# Designing a minibinder for the ATP synthase epsilon chain

Target, the ATP synthase epsilon chain from Planctomycetota: MAQSKGIELVVVTPERQVLSQTVHSVVIPAHDGELGVLPGRASLMCELGIGQLRYSDAAGEHRLFIDGGFAQVHQNSVAVLTTRALSSGEITDDLIRGEESAESGAAARPAAQRQLAHRRVSVMRALRPTRR

Starting binder: SREEVEEQGEKFQEAFNKAIDAAKELAKEPSSEDKEERRKKVRKLFAEVVEESEKLDAALAAQ

All structures and binding outcomes here are computed predictions, and none was checked by experiment.

## The target's strand face

With F12K, Q13N, F16W and R43Y, the binder was expected to bind far less tightly than the starting design, the first reference. Binder Phe12 and Phe16 had covered the target's Met45 and Phe70, and binder Arg43 had paired with target Glu15. The mutant had no reliable pose, perhaps because it put charge on a greasy patch while removing a salt bridge.

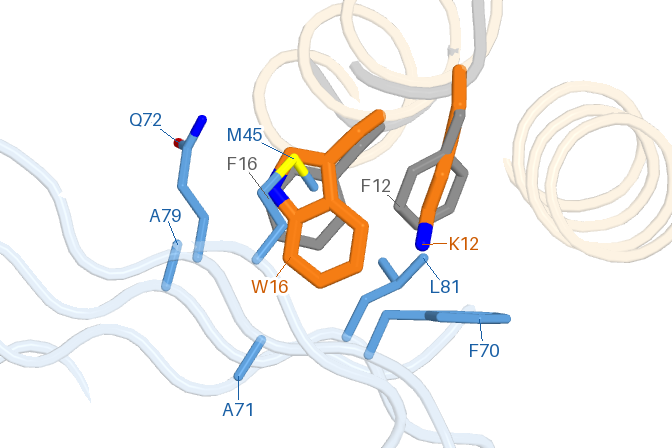
F16W and F12K overlaid on the reference pose near target Met45, Phe70 and Leu81, with old side chains gray, new ones orange and target residues blue. Here and below, any dashes link polar atoms that lie close in one sampled model; the description keeps to bonds found in a majority of the models.

The F16L, I20W, V49W and D57K mutant probably bound much worse, and its placement was uncertain. Binder Phe16, Ile20 and Val49 had all touched target Leu81. Shrinking one and enlarging two may have spoiled that fit, outweighing any relief from removing Asp57's negative charge beside target Glu47.

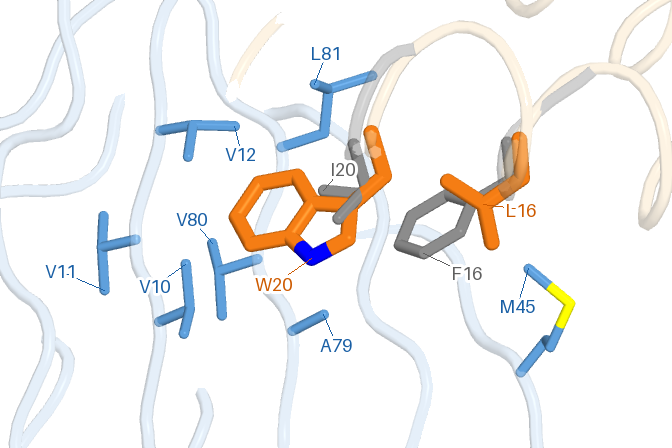
F16L and I20W overlaid on the reference pose near target Val12, Met45, Ala79 and Leu81.

With F12E, F16D and R43H introduced, predicted affinity fell sharply, and no dependable pose emerged. Binder Phe16 had stretched across target Met45, Phe70, Ala71, Gln72, Ala79 and Leu81. Acids are costly to bury on such a mostly nonpolar surface, a likely contributor.

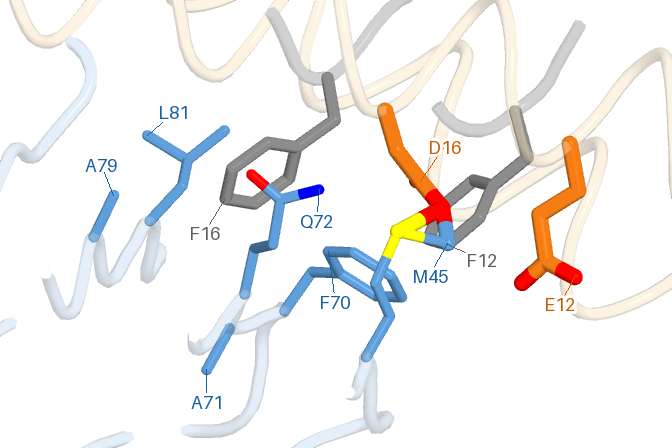
F16D and F12E beside target Met45, Phe70 and Leu81.

Consider Q13K, N17M, A27V and F46Y, which together greatly weakened predicted binding. Binder Gln13 had rested on target Met45, and Phe46 had nestled among target Pro14, Leu81, Thr82 and Thr83. Tyrosine's hydroxyl may have suited that site poorly, but without a trustworthy pose the cause stayed open.

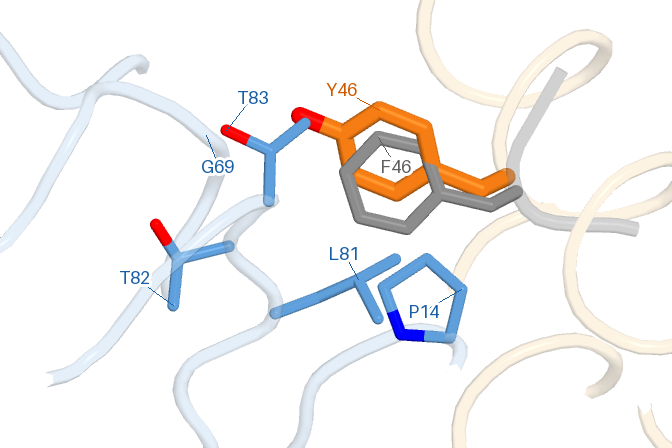
F46Y beside target Pro14, Leu81, Thr82 and Thr83.

I'd call F12Y, F46L and V50A a heavy loser for predicted binding. Binder Tyr12 kept target Met45 but lost Phe70. Leu46 reached target Phe70 and Leu81 but gave up Pro14, Thr82 and Thr83. Although Ala50 settled against target Phe70, binder Gln13, Ala19 and Ile20 also lost contacts, suggesting a looser fit overall.

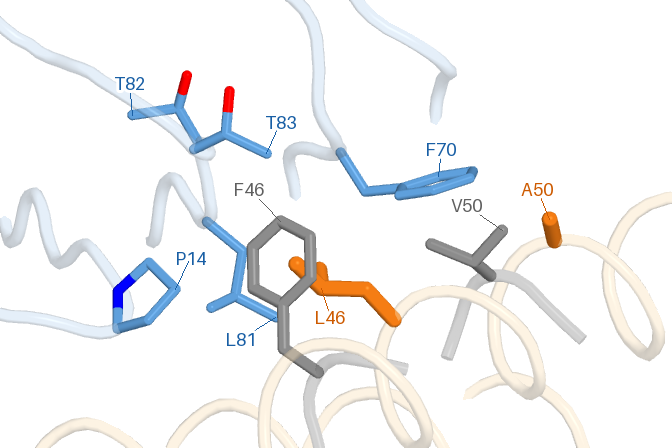
F46L and V50A beside target Pro14, Phe70 and Leu81.

With Q13L, F16W, A19V and F46Y, the binder was expected to bind much more weakly, and it could not be placed reliably. Binder positions 16, 19 and 46 had all met at target Leu81, so enlarging them together may have overcrowded it.

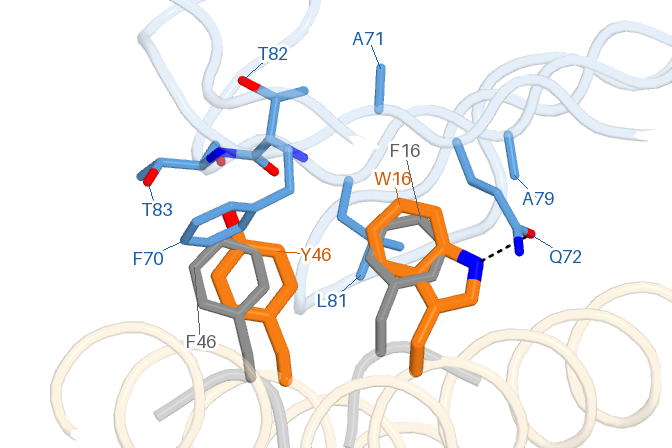
F16W and F46Y beside target Phe70, Gln72, Leu81 and Thr83.

The F12L, R43K, F46L and V49I mutant probably bound far worse, with no convincing pose. Binder Phe12 had covered target Met45 and Phe70, while Phe46 had spanned target Pro14 and Leu81. Leucine is also hydrophobic, but may have lacked the rings' broad, flat surface.

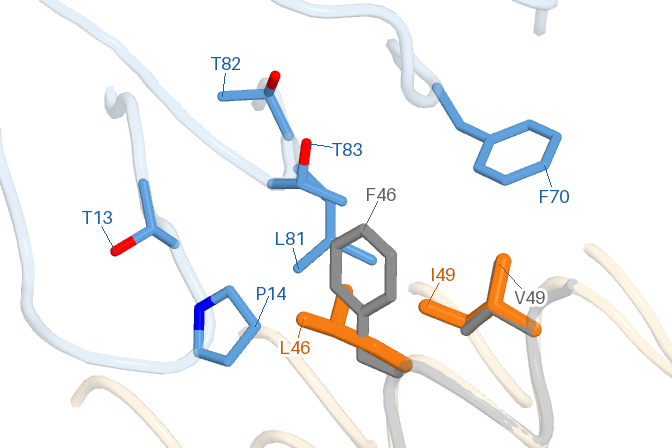
F46L and V49I overlaid on the reference pose near target Pro14, Phe70 and Leu81.

## The target's Pro14 loop

With F12W, A23V and R43K introduced, predicted affinity fell. Binder Trp12 kept the old ring's partners, and Val23 added target Arg16 and Gln17 to its Val12 contact. Lys43, however, only grazed target Pro14 and Glu15, losing arginine's salt bridge. Binder Phe16 also left target Met45, and Phe46 traded target Thr82 for Thr13. The new contacts apparently did not cover the losses.

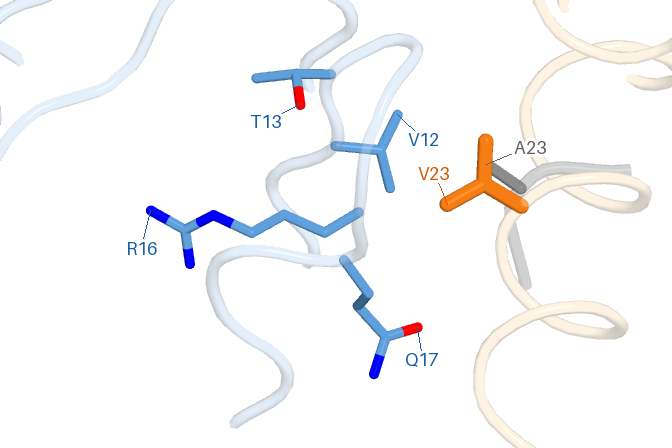
A23V beside target Val12, Thr13, Arg16 and Gln17.

Consider Q13H, A19I and R43W, which sharply reduced predicted binding and left the pose unresolved. Tryptophan could not reproduce binder Arg43's salt bridge to target Glu15, and isoleucine may have been too bulky where Ala19 had met target Leu81.

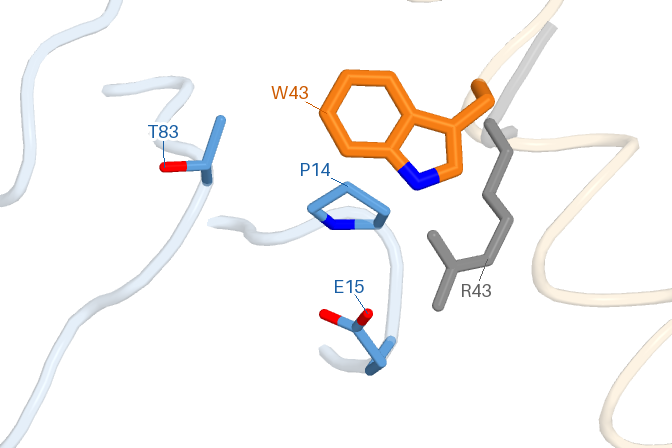
R43W beside target Pro14, Glu15 and Thr83.

## Around the target's Gln72, Phe70 and Leu81

I'd call E6R, N17H and D34S a winner for predicted binding, and this mutant became the reference. Binder Asn17 had only brushed target Gln72, whereas His17 lay against it and formed a hydrogen bond. Binder Leu26 gained target Arg16, while Ala19 slipped from target Leu81. Histidine was a plausible contributor, but the swaps at 6 and 34, which made no steady contact before or after, could have helped indirectly.

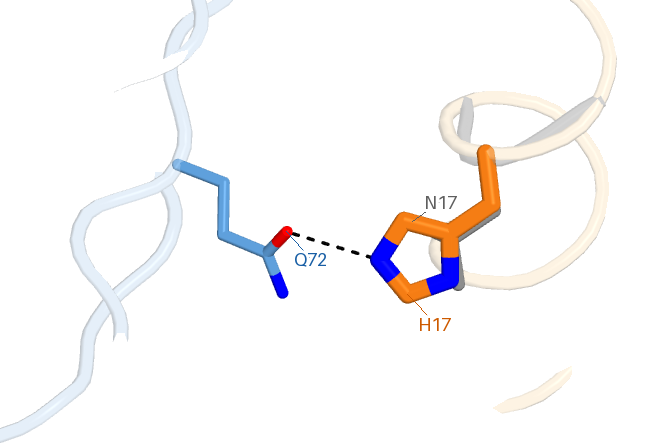
N17H beside target Gln72.

With F12Y, F16L, K24R and V50A, the binder was expected to bind far less tightly than this new reference, and its pose was uncertain. Binder Phe12, Phe16 and Val50 had surrounded target Phe70, and Lys24 had touched target Val10. Trimming two of the three side chains on that ring plausibly left gaps.

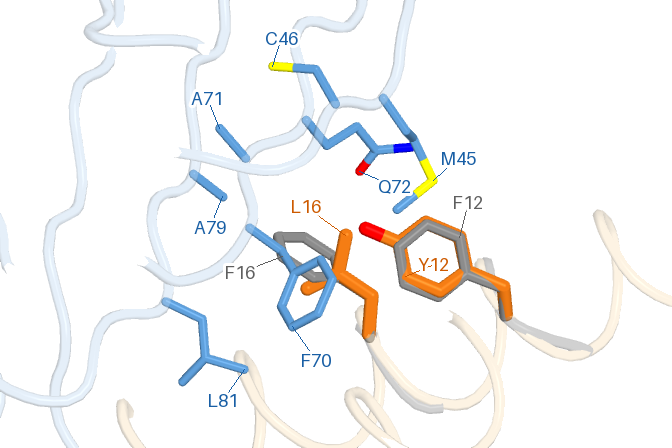
F16L and F12Y overlaid on the reference pose near target Met45, Phe70 and Leu81.

The Q13Y, R39E, F46L and V49A mutant probably bound much worse and lacked a dependable pose. Binder Arg39 had held target Glu15 through a salt bridge and a backbone hydrogen bond, so glutamate likely turned attraction into repulsion. Binder positions 46 and 49 also shrank, offering less surface to target Leu81 and Phe70 respectively.

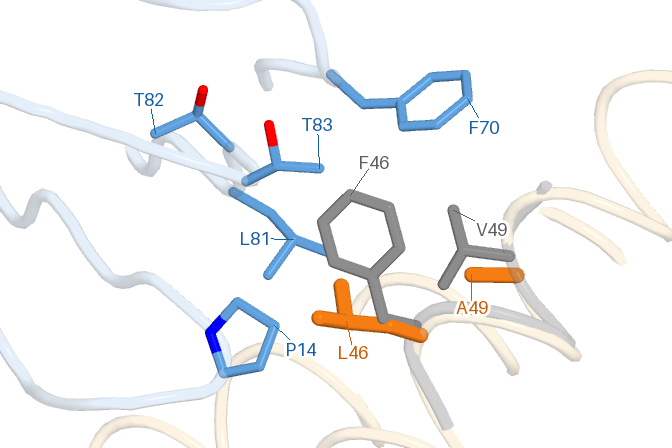
F46L and V49A overlaid on the reference pose near target Pro14, Phe70 and Leu81.

With F12V, A19Y and S53I introduced, predicted affinity dropped steeply, and no pose was reliable. Binder Phe12 and Ser53 had both touched target Phe70, while Ala19 had skimmed target Leu81. Valine may have left a hollow, and tyrosine may have needed more room than alanine's spot allowed.

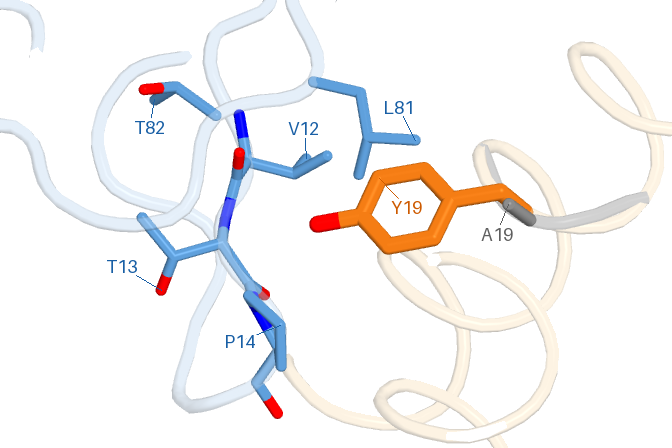
A19Y overlaid on the reference pose near target Val12, Pro14 and Leu81.

## The target's Glu15 and Glu47 edges

Consider F12Y, A27L, R39Q and V50T, which weakened predicted binding. Binder Tyr12 and Thr50 kept their predecessors' contacts, and Leu27 moved from target Gln17 to Pro14, Glu15 and Arg16. Gln39 retained the backbone hydrogen bond to target Glu15 but lost the salt bridge, suggesting that the charge mattered. Binder Phe16 also lost target Leu81, and Leu26 lost target Arg16.

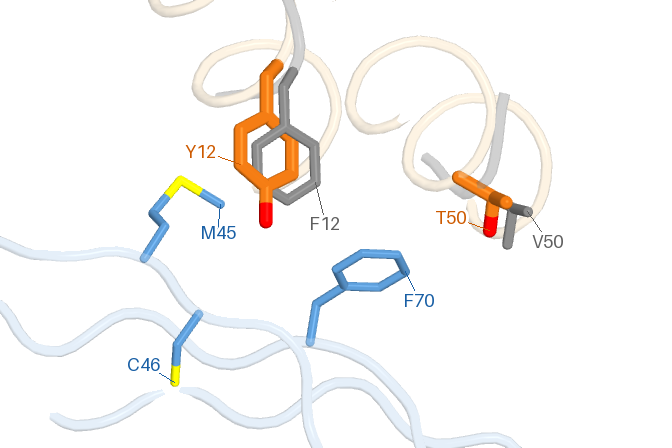
F12Y and V50T beside target Met45, Cys46 and Phe70.

I'd call I20V, L26V, K35L and S53N a winner for predicted binding, and it became the reference, carrying the three earlier accepted swaps along. Binder Val20 touched target Val12 instead of Ala79 and Leu81, and Val26 kept target Arg16 but released Glu15. Asn53 stayed on target Phe70, Leu35 made no steady contact, and Ala27 lost target Gln17. These contacts did not explain the gain.

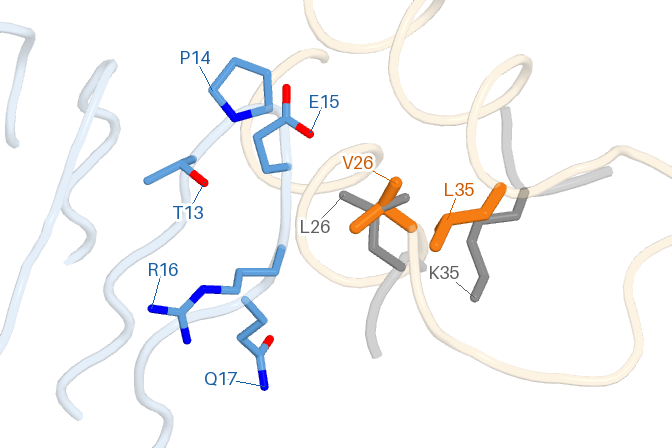
L26V and K35L with target Pro14, Glu15, Arg16 and Gln17.

With F12Y, F16R and V49I, the binder was expected to bind far less tightly, and it had no credible pose. All three binder positions had touched target Phe70. Replacing the central Phe16 with arginine likely forced a charge onto a surface suited to a nonpolar ring.

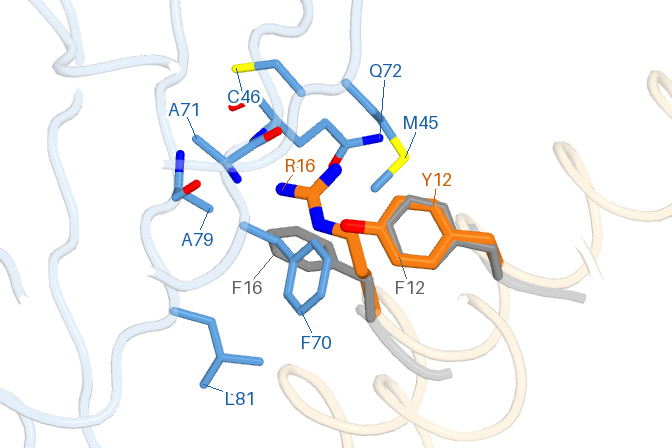
F16R and F12Y overlaid on the reference pose near target Met45, Phe70 and Leu81.

The A19I, F46W and N53K mutant probably bound much worse. Binder Ile19 and Val49 gained packing on target Leu81, Trp46 kept all of phenylalanine's partners, and Lys53 added a salt bridge to target Glu47 while staying on Phe70. Yet binder Lys24 lost target Val10, and Arg43 lost its packing on target Pro14. Extra bulk may have shifted the helices, though the contacts hardly explained so large a drop.

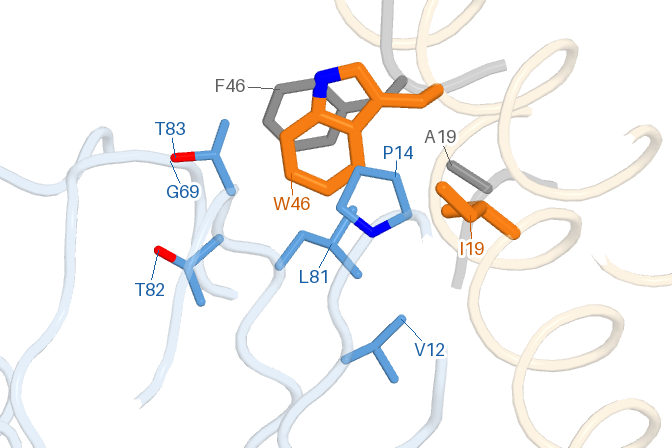
F46W and A19I beside target Val12, Pro14, Leu81 and Thr83.

## The whole interface

The best design carried E6R, N17H, I20V, L26V, D34S, K35L and S53N. It had a confidently modelled interface and was predicted to bind far better than the start.

Final binder: SREEVREQGEKFQEAFHKAVDAAKEVAKEPSSESLEERRKKVRKLFAEVVEENEKLDAALAAQ

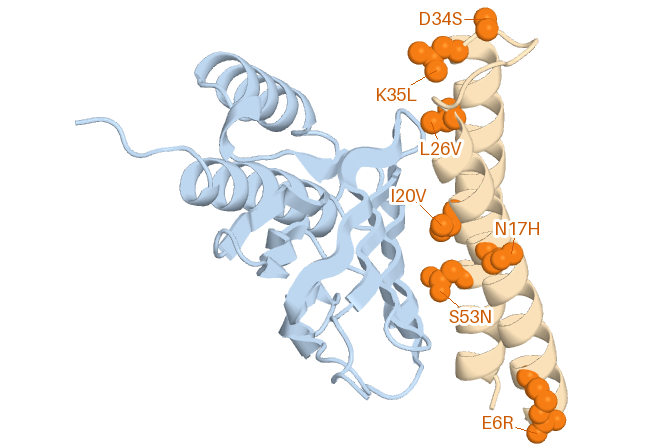
The final complex, with the target pale blue, the binder pale orange and side chains that differ from the start as orange spheres.

Swaps always came in groups, so preferences at single positions are inferences. The predictions favored keeping three binder phenylalanines: Phe12 on target Met45 and Phe70, Phe16 across the strands from target Met45 to Leu81, and Phe46 between target Pro14 and Leu81. Every mutant that replaced one fared worse, even with another aromatic. They also favored binder Arg39 and Arg43, both paired with target Glu15.

Around that core, compact binder side chains were favored: alanine at 19 and 23, valine at 20 and 26, and valine at 49 and 50 against target Phe70. Binder His17 and Asn53 arrived in improved mutants, although the histidine's hydrogen bond was not evident in the final model. Binder Glu36 and Asp57 remained near the like charges of target Glu15 and Glu47, with no evidence that removing them would help.

On these predictions, avoid charge at binder positions 12 and 16, extra bulk around target Leu81, and loss of either arginine facing target Glu15.